The starting design was a nanobody modelled against DNA polymerase V from Gammaproteobacteria, with all three CDRs touching a patch of strands and loops. The target sequence may represent just one domain.

Target: MQVTLLKPREALSYQPLPLYSSSVPAGFPSPADDYIEDSLDLNEYLIKHPSSTFFARASGLSMVNAGIMDNALLVVDRSIDPQHEDIVIAAVDGELTCKILDKQASVLRAANISFAPIPISEETDCIIQGVVTHVINKLCTRS

Starting nanobody: EVQLVESGGGVVQPGGSLRLSCVASRIDRGLGIMAWYRQTPGNQRDWLATIYWEDSTNYADSVKGRFTVSRDNAKNTVYLQMNSLRPEDTALYYCRDKLYNYWGQGTLVTVSS

This is the structural model for those sequences.
């Protein structure tokens, strides 16, 4: 899955918005404000380490079975030590890609059987850029 | 921000041995995939050996059977044992953290009689 980097703003805004309870009982309609657990600012929620976090736009279908759709927004943290089966952003021969890290086989693999693994070898220039912590898929395209 | 420091270089006669060390400092993660390279003046760096997370290894044909890469994760150190040294092994030797592209400063090995 190819990715393109998104430039973060120089200053992050603070925009707390209502966070509704996920435990709304079935069959009991209530006003939405009765279920507000807290407020949520997406910058604070998504960005644990601002100096090491960046965004990327995904393109293609090679990660669809990991829940990453075409045009997904990815939150990437370069301070995280990548573990086996983490989703990573890597530069492979200078091209940015999103893949699953397979430390047991020393490959980068897709979450799609139609795509071949990329060996992490001396013949391939593979540089880890960070670990994907979150994905945001745009489902409604009318806006 | 990892810092790699090589040591153990020096002058040795043909047929001799040296053991190079590469110590990683300021490491906030474990050693990853580590590699050794060498460079002679006016040439590109040549890959020599790689050690992977599960201690599997791979070697360039020019050094296979003579050089051995190993590591000690408790010391954040990678080693290159060099045996049966030849004058063409004279070079500046570098270690590299392959996945993050960190390089050390190099240690000089001179093989001459």
């Amino acid at each position: 899955m190819q990715v393109t980097l998104l430039k973060p703003r120089e200053a992050l805004s603070y925009q707390p918005l209502p966070l509704y309870s996920s435990s709304v009982p079935a069959g009991f309609p209530s006003p939405a404000d009765d279920y507000i657990e807290d407020s949520l600012d997406l910058n604070e929620y998504l960005i644990k380490h601002p100096s090491s976090t960046f965004f990327a736009r995904a393109s293609g279908l090679s990660m669809v079975n990991a829940g990453i759709m075409d045009n997904a927004l990815l939150v990437v943290d370069r301070s995280i030590d990548p573990q086996h089966e983490d989703i990573v952003i890597a530069a492979v021969d200078g091209e940015l890609t999103c893949k699953i890290l397979d430390k047991q086989a020393s490959v980068l693999r897709a979450a799609n059987i139609s795509f071949a693994p990329i060996p992490i070898s001396e013949e391939t220039d593979c540089i880890i850029q960070g670990v994907v912590t979150h994905v945001i898929n745009k489902l409604c395209t009318r806006s | 921000e990892v810092q790699l420091v090589e040591s153990g270089g020096g002058v040795v006669q043909p047929g001799g041995s040296l053991r190079l060390s590469c110590v990683a400092s300021r490491i906030d993660r474990g050693l990853g995939i580590m590699a050794w390279y060498r460079q002679t003046p006016g040439n590109q760096r040549d890959w020599l050996a790689t050690i992977y997370w599960e201690d599997s290894t791979n070697y360039a044909d020019s050094v296979k059977g003579r050089f051995t890469v190993s590591r000690d994760n408790a010391k954040n150190t990678v080693y290159l044992q060099m045996n049966s040294l030849r004058p063409e092994d004279t070079a500046l030797y570098y270690c590299r953290d392959k996945l993050y592209n960190y390089w050390g400063q190099g240690t000089l090995v001179t093989v001459s009689s």

All structures here were computed, and each binding change is a prediction of how well the variant's interface forms, not a measurement. Numbering is sequential along each chain, rather than following an antibody scheme.

In CDR1, R29 reached the target's R78 and D81. In CDR2, W53 lay against the target's L101, K103 and I120, while Y52 and N58 hydrogen-bonded to its E122. CDR3 ran beside the target strand carrying I127 and I128, with the nanobody's R96 forming a salt bridge to D125 nearby. Each step below was compared with the parent, meaning the best design up to that point.

The first step, L99→E in CDR3, was expected to reduce affinity sharply. Leucine had rested against the target's I128 and shared a backbone hydrogen bond with it. The glutamate variant could not be placed reliably, probably because a charge is costly to bury against a hydrocarbon side chain.

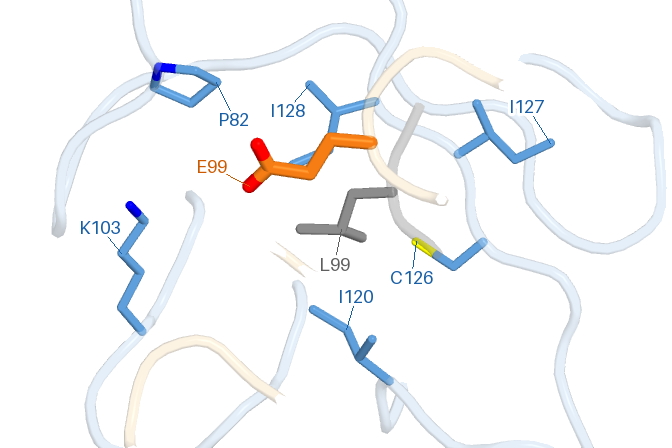
L99→E near the target's P82, I120 and I128, with the old side chain gray, the new one orange and target residues blue. Dashes in these pictures mark polar contacts in a single prediction; only those that persist from model to model count as bonds in the text.

With G30→S in CDR1, the nanobody was predicted to bind more tightly. Glycine had only grazed the target's D81, whereas serine hydrogen-bonded to it through both backbone and side chain. A small hydroxyl is a natural partner for a carboxylate, and this variant became the parent.

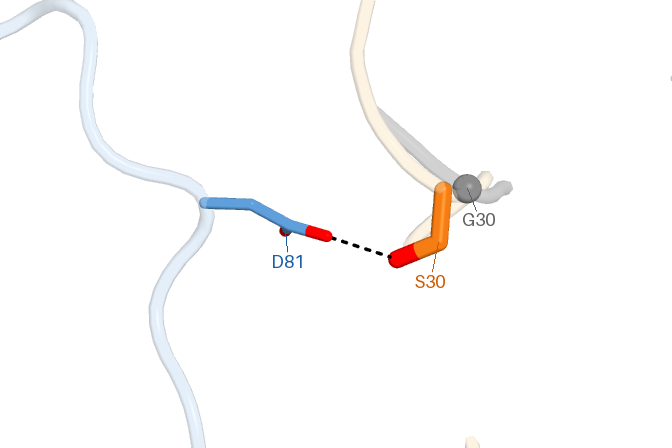
G30→S beside the target's D81.

Next door, R29→K was expected to enhance affinity. In the parent, arginine lay against the target's D81. Lysine kept that contact, added P82 and hydrogen-bonded to the backbone of R78, so the slimmer side chain may fit this loop better. Elsewhere, the nanobody's I33 gained contact with I120 and its L99 lost contact with C126. The mutation was carried forward.

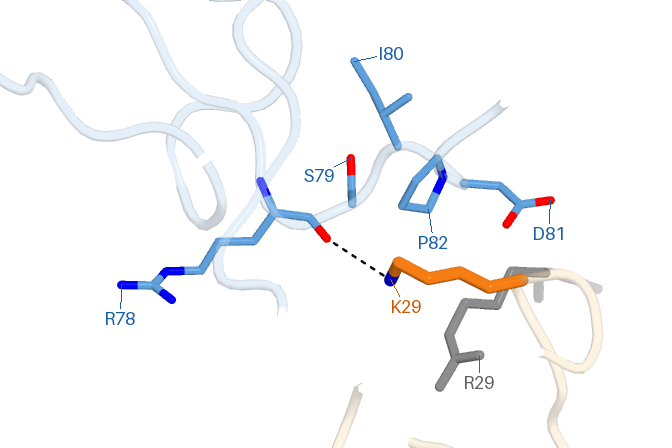
R29→K along the target loop from R78 to P82.

W53→Q in CDR2 gave a variant predicted to bind far more weakly. Tryptophan had spread across the target's L101, K103, S106 and I120, and without it no dependable binding arrangement emerged. Glutamine presumably could not replace that broad, mostly nonpolar face.

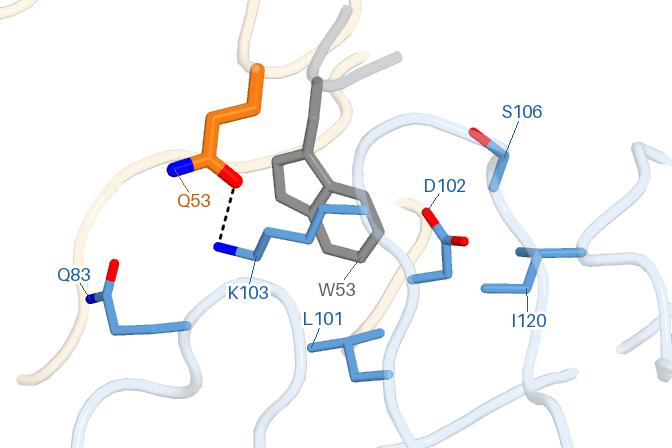
W53→Q among the target's L101, K103, S106 and I120.

In CDR3, K98→W was expected to reduce affinity. Lysine had donated hydrogen bonds to the backbone of the target's S121 and T124. Tryptophan leaned on S121 and E122 but lost those bonds, suggesting that this acidic loop values a charged donor over extra surface.

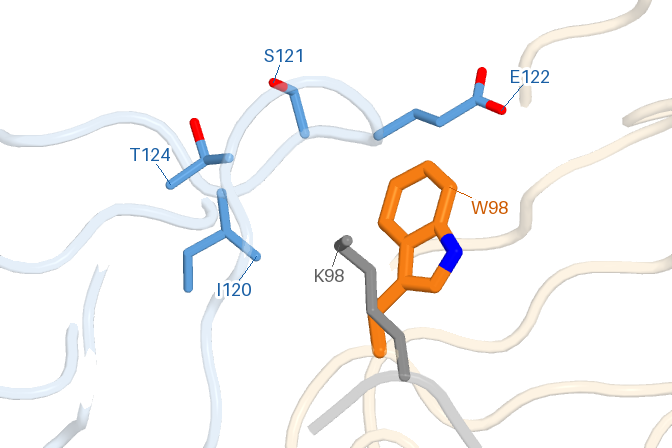
K98→W beside the target's S121, E122 and T124.

Much weaker binding was predicted for S30→Y. Serine's hydrogen bonds to the target's D81 gave way to a complex too uncertain to interpret. Tyrosine also has a hydroxyl, but likely holds it too far out to serve the same purpose.

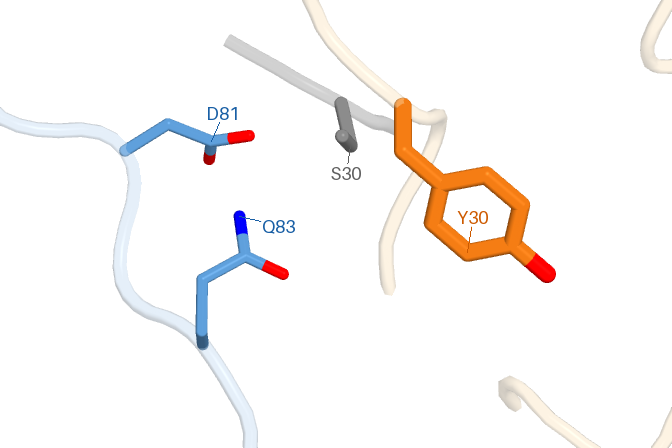
S30→Y near the target's D81 and Q83.

The step L99→Y was expected to reduce affinity greatly. Leucine had both side-chain and backbone contact with the target's I128, while the tyrosine variant found no convincing position. One possible cause is a polar hydroxyl pushed into nonpolar surroundings.

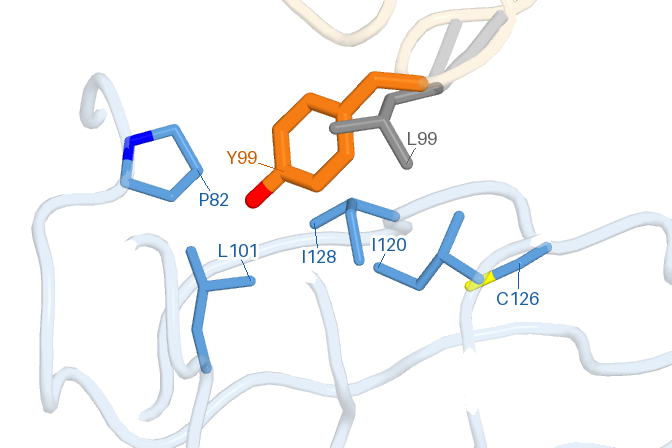
L99→Y among the target's P82, L101, I120 and I128.

S30→K was predicted to make the nanobody bind more weakly. Despite its complementary charge, lysine only brushed the target's D81, and serine's hydrogen bonds were gone. Reach and geometry seemed to matter more here than charge.

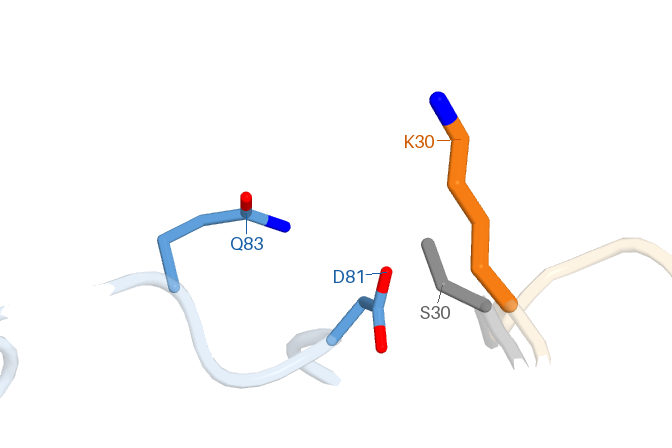
S30→K near the target's D81 and Q83.

For L99→F, the expectation was greatly enhanced affinity. Phenylalanine preserved leucine's contact and backbone hydrogen bond with the target's I128, and extended to P82 and L101 as well. The nanobody's K98 also exchanged its bond to the T124 backbone for a salt bridge with E122. The ring apparently filled a hydrophobic site more completely, which points to tyrosine's hydroxyl, rather than its ring, as the earlier problem. This became the new parent.

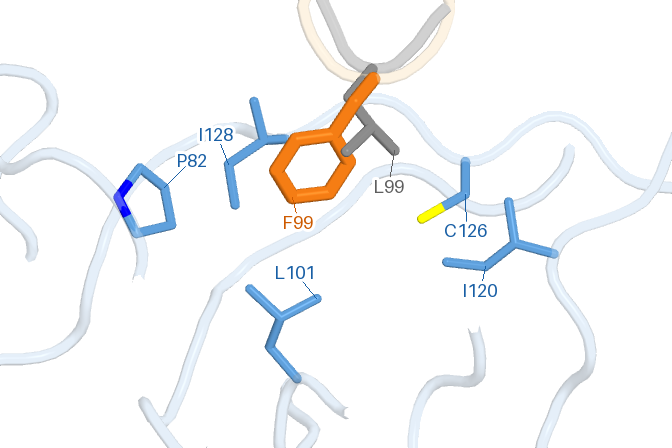
L99→F among the target's P82, L101, I120 and I128.

E54→A in CDR2 left predicted affinity about the same. Alanine still touched the target's Q104 but gave up glutamate's hydrogen bond to S106, and the nanobody's K98 lost its bond to the S121 backbone. Neither bond appeared essential in this setting, and the parent kept E54.

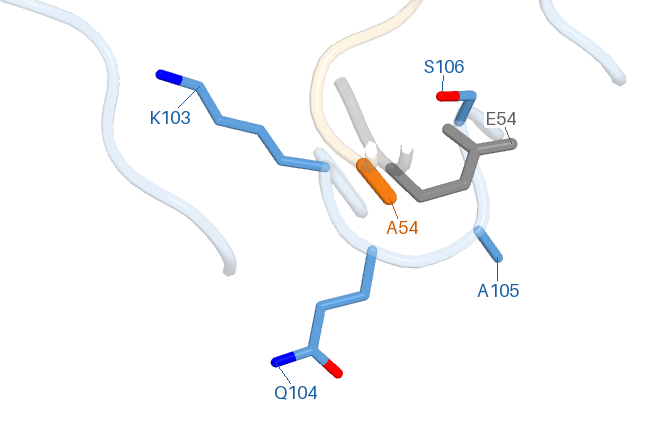
E54→A beside the target's Q104 and S106.

The W53→S variant was predicted to bind much more weakly. Tryptophan had covered the target's L101, K103, S106 and I120, with a backbone hydrogen bond to S106, whereas serine yielded no trustworthy complex. As with glutamine, the likely cause was losing the large aromatic surface.

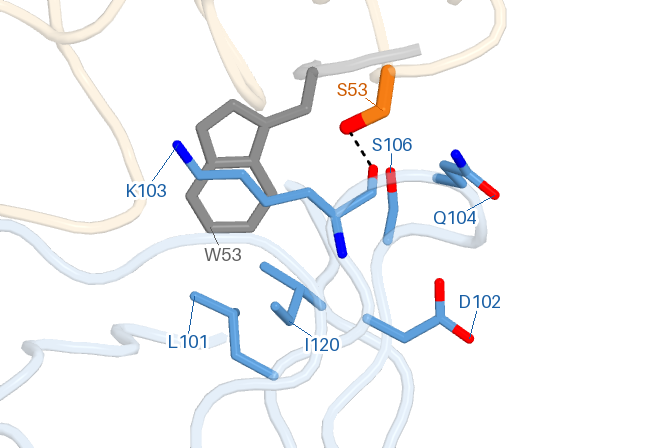
W53→S among the target's L101, K103, S106 and I120.

A steep reduction in affinity was expected from K98→S. Lysine had bonded to the target's S121 backbone and formed the salt bridge with E122. Serine made only glancing contact with E122, C126 and I127, and the nanobody's framework residue W47 lost its hydrogen bond to E122 too. Serine was probably too short to engage the loop, and it lacked the charge.

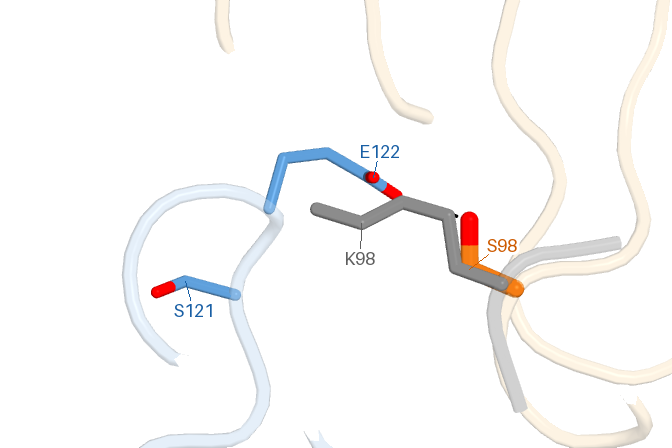
K98→S near the target's S121 and E122.

S30→I was predicted to weaken binding substantially. Isoleucine scarcely met the target's D81, losing serine's hydrogen bonds, and neighbouring K29 came away from R78, S79 and D81. A new hydrogen bond from the nanobody's Y100 to D81 did not compensate. The branched, nonpolar side chain may have unsettled this stretch of CDR1.

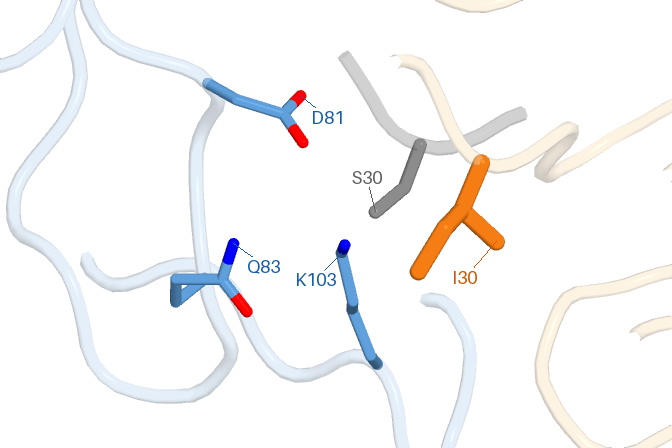
S30→I near the target's D81, Q83 and K103.

With K98→R, no real change in affinity was expected. Arginine reproduced lysine's hydrogen bond to the target's S121 backbone and its salt bridge with E122, while also lying against E122. Either long, positive side chain seemed adequate, and lysine stayed.

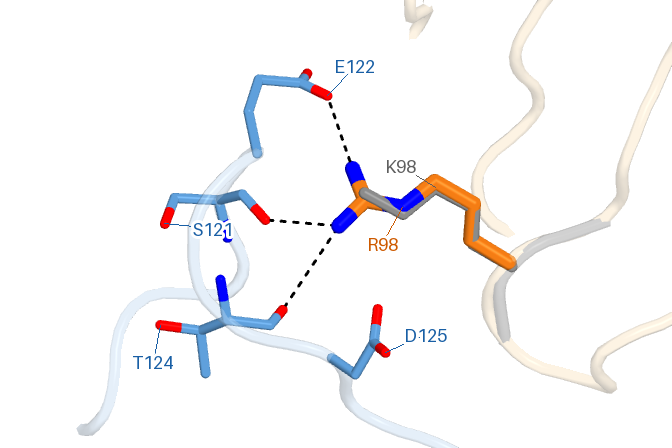
K98→R beside the target's S121, E122, T124 and D125.

Y100→F in CDR3 was predicted to bind about as tightly as the parent. Both rings rested on the target's I128, and phenylalanine also touched P82. The hydroxyl seemed to contribute little, and the mutation was not kept.

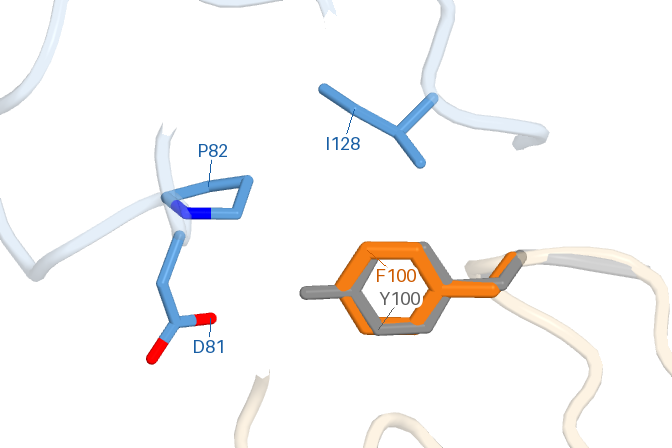
Y100→F near the target's D81, P82 and I128.

Expected affinity held steady after N101→D, also in CDR3. Asparagine and aspartate both lay against the target's I127, suggesting a contact that depended little on charge. The parent was unchanged.

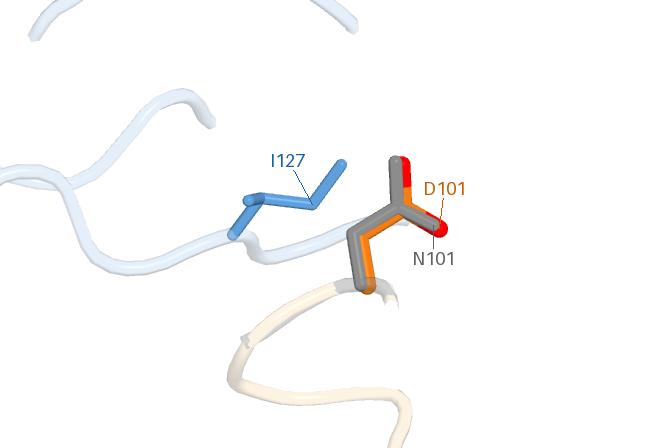
N101→D beside the target's I127.

In CDR2, Y52→S was expected to reduce affinity. Tyrosine had lain against the target's S106 and S121, but serine hardly reached S106. The nanobody's W53 and E54 also lost their side-chain contacts with S106, and a regained salt bridge from its R96 to D125 did not make up the difference. The ring may help hold its CDR2 neighbours in place.

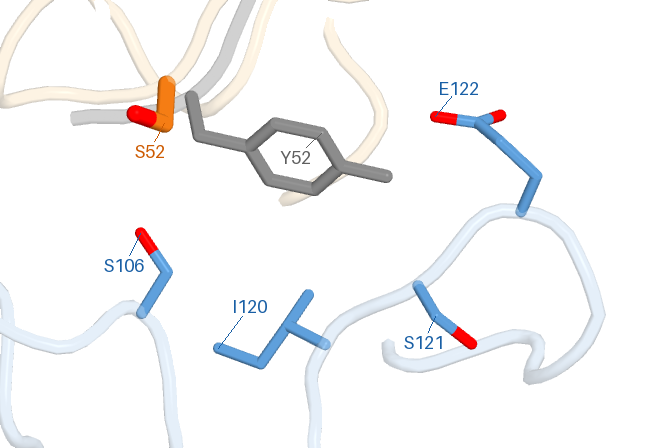
Y52→S among the target's S106, I120, S121 and E122.

The best design overall carried R29→K + G30→S + L99→F. It was predicted to bind far more tightly than the start, although confidence in its modelled interface was only moderate.

Final nanobody: EVQLVESGGGVVQPGGSLRLSCVASRIDKSLGIMAWYRQTPGNQRDWLATIYWEDSTNYADSVKGRFTVSRDNAKNTVYLQMNSLRPEDTALYYCRDKFYNYWGQGTLVTVSS

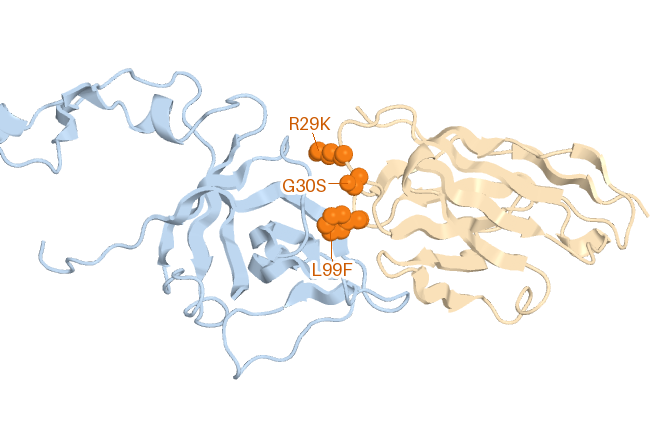
The whole final complex, with the target pale blue, the nanobody pale orange and the side chains that differ from the start as orange spheres.

Taken together, the predictions favored a hydrophobic centre flanked by well-placed polar contacts. At the centre, they preferred phenylalanine at nanobody position 99, against the target's P82, L101 and I128, and tryptophan at 53, across L101, K103 and I120, with tyrosine beside it at 52. On one flank, the target's R78–D81 loop suited lysine at 29 and a small hydrogen-bonding serine at 30. On the other, its S121 and E122 called for a long, positive side chain at 98, either lysine or arginine. Nanobody positions 54, 100 and 101 each tolerated the one substitution tried. The predictions argued against a charge or hydroxyl at 99, smaller polar residues at 52 or 53, bulky or long side chains at 30, and loss of the positive charge at 98.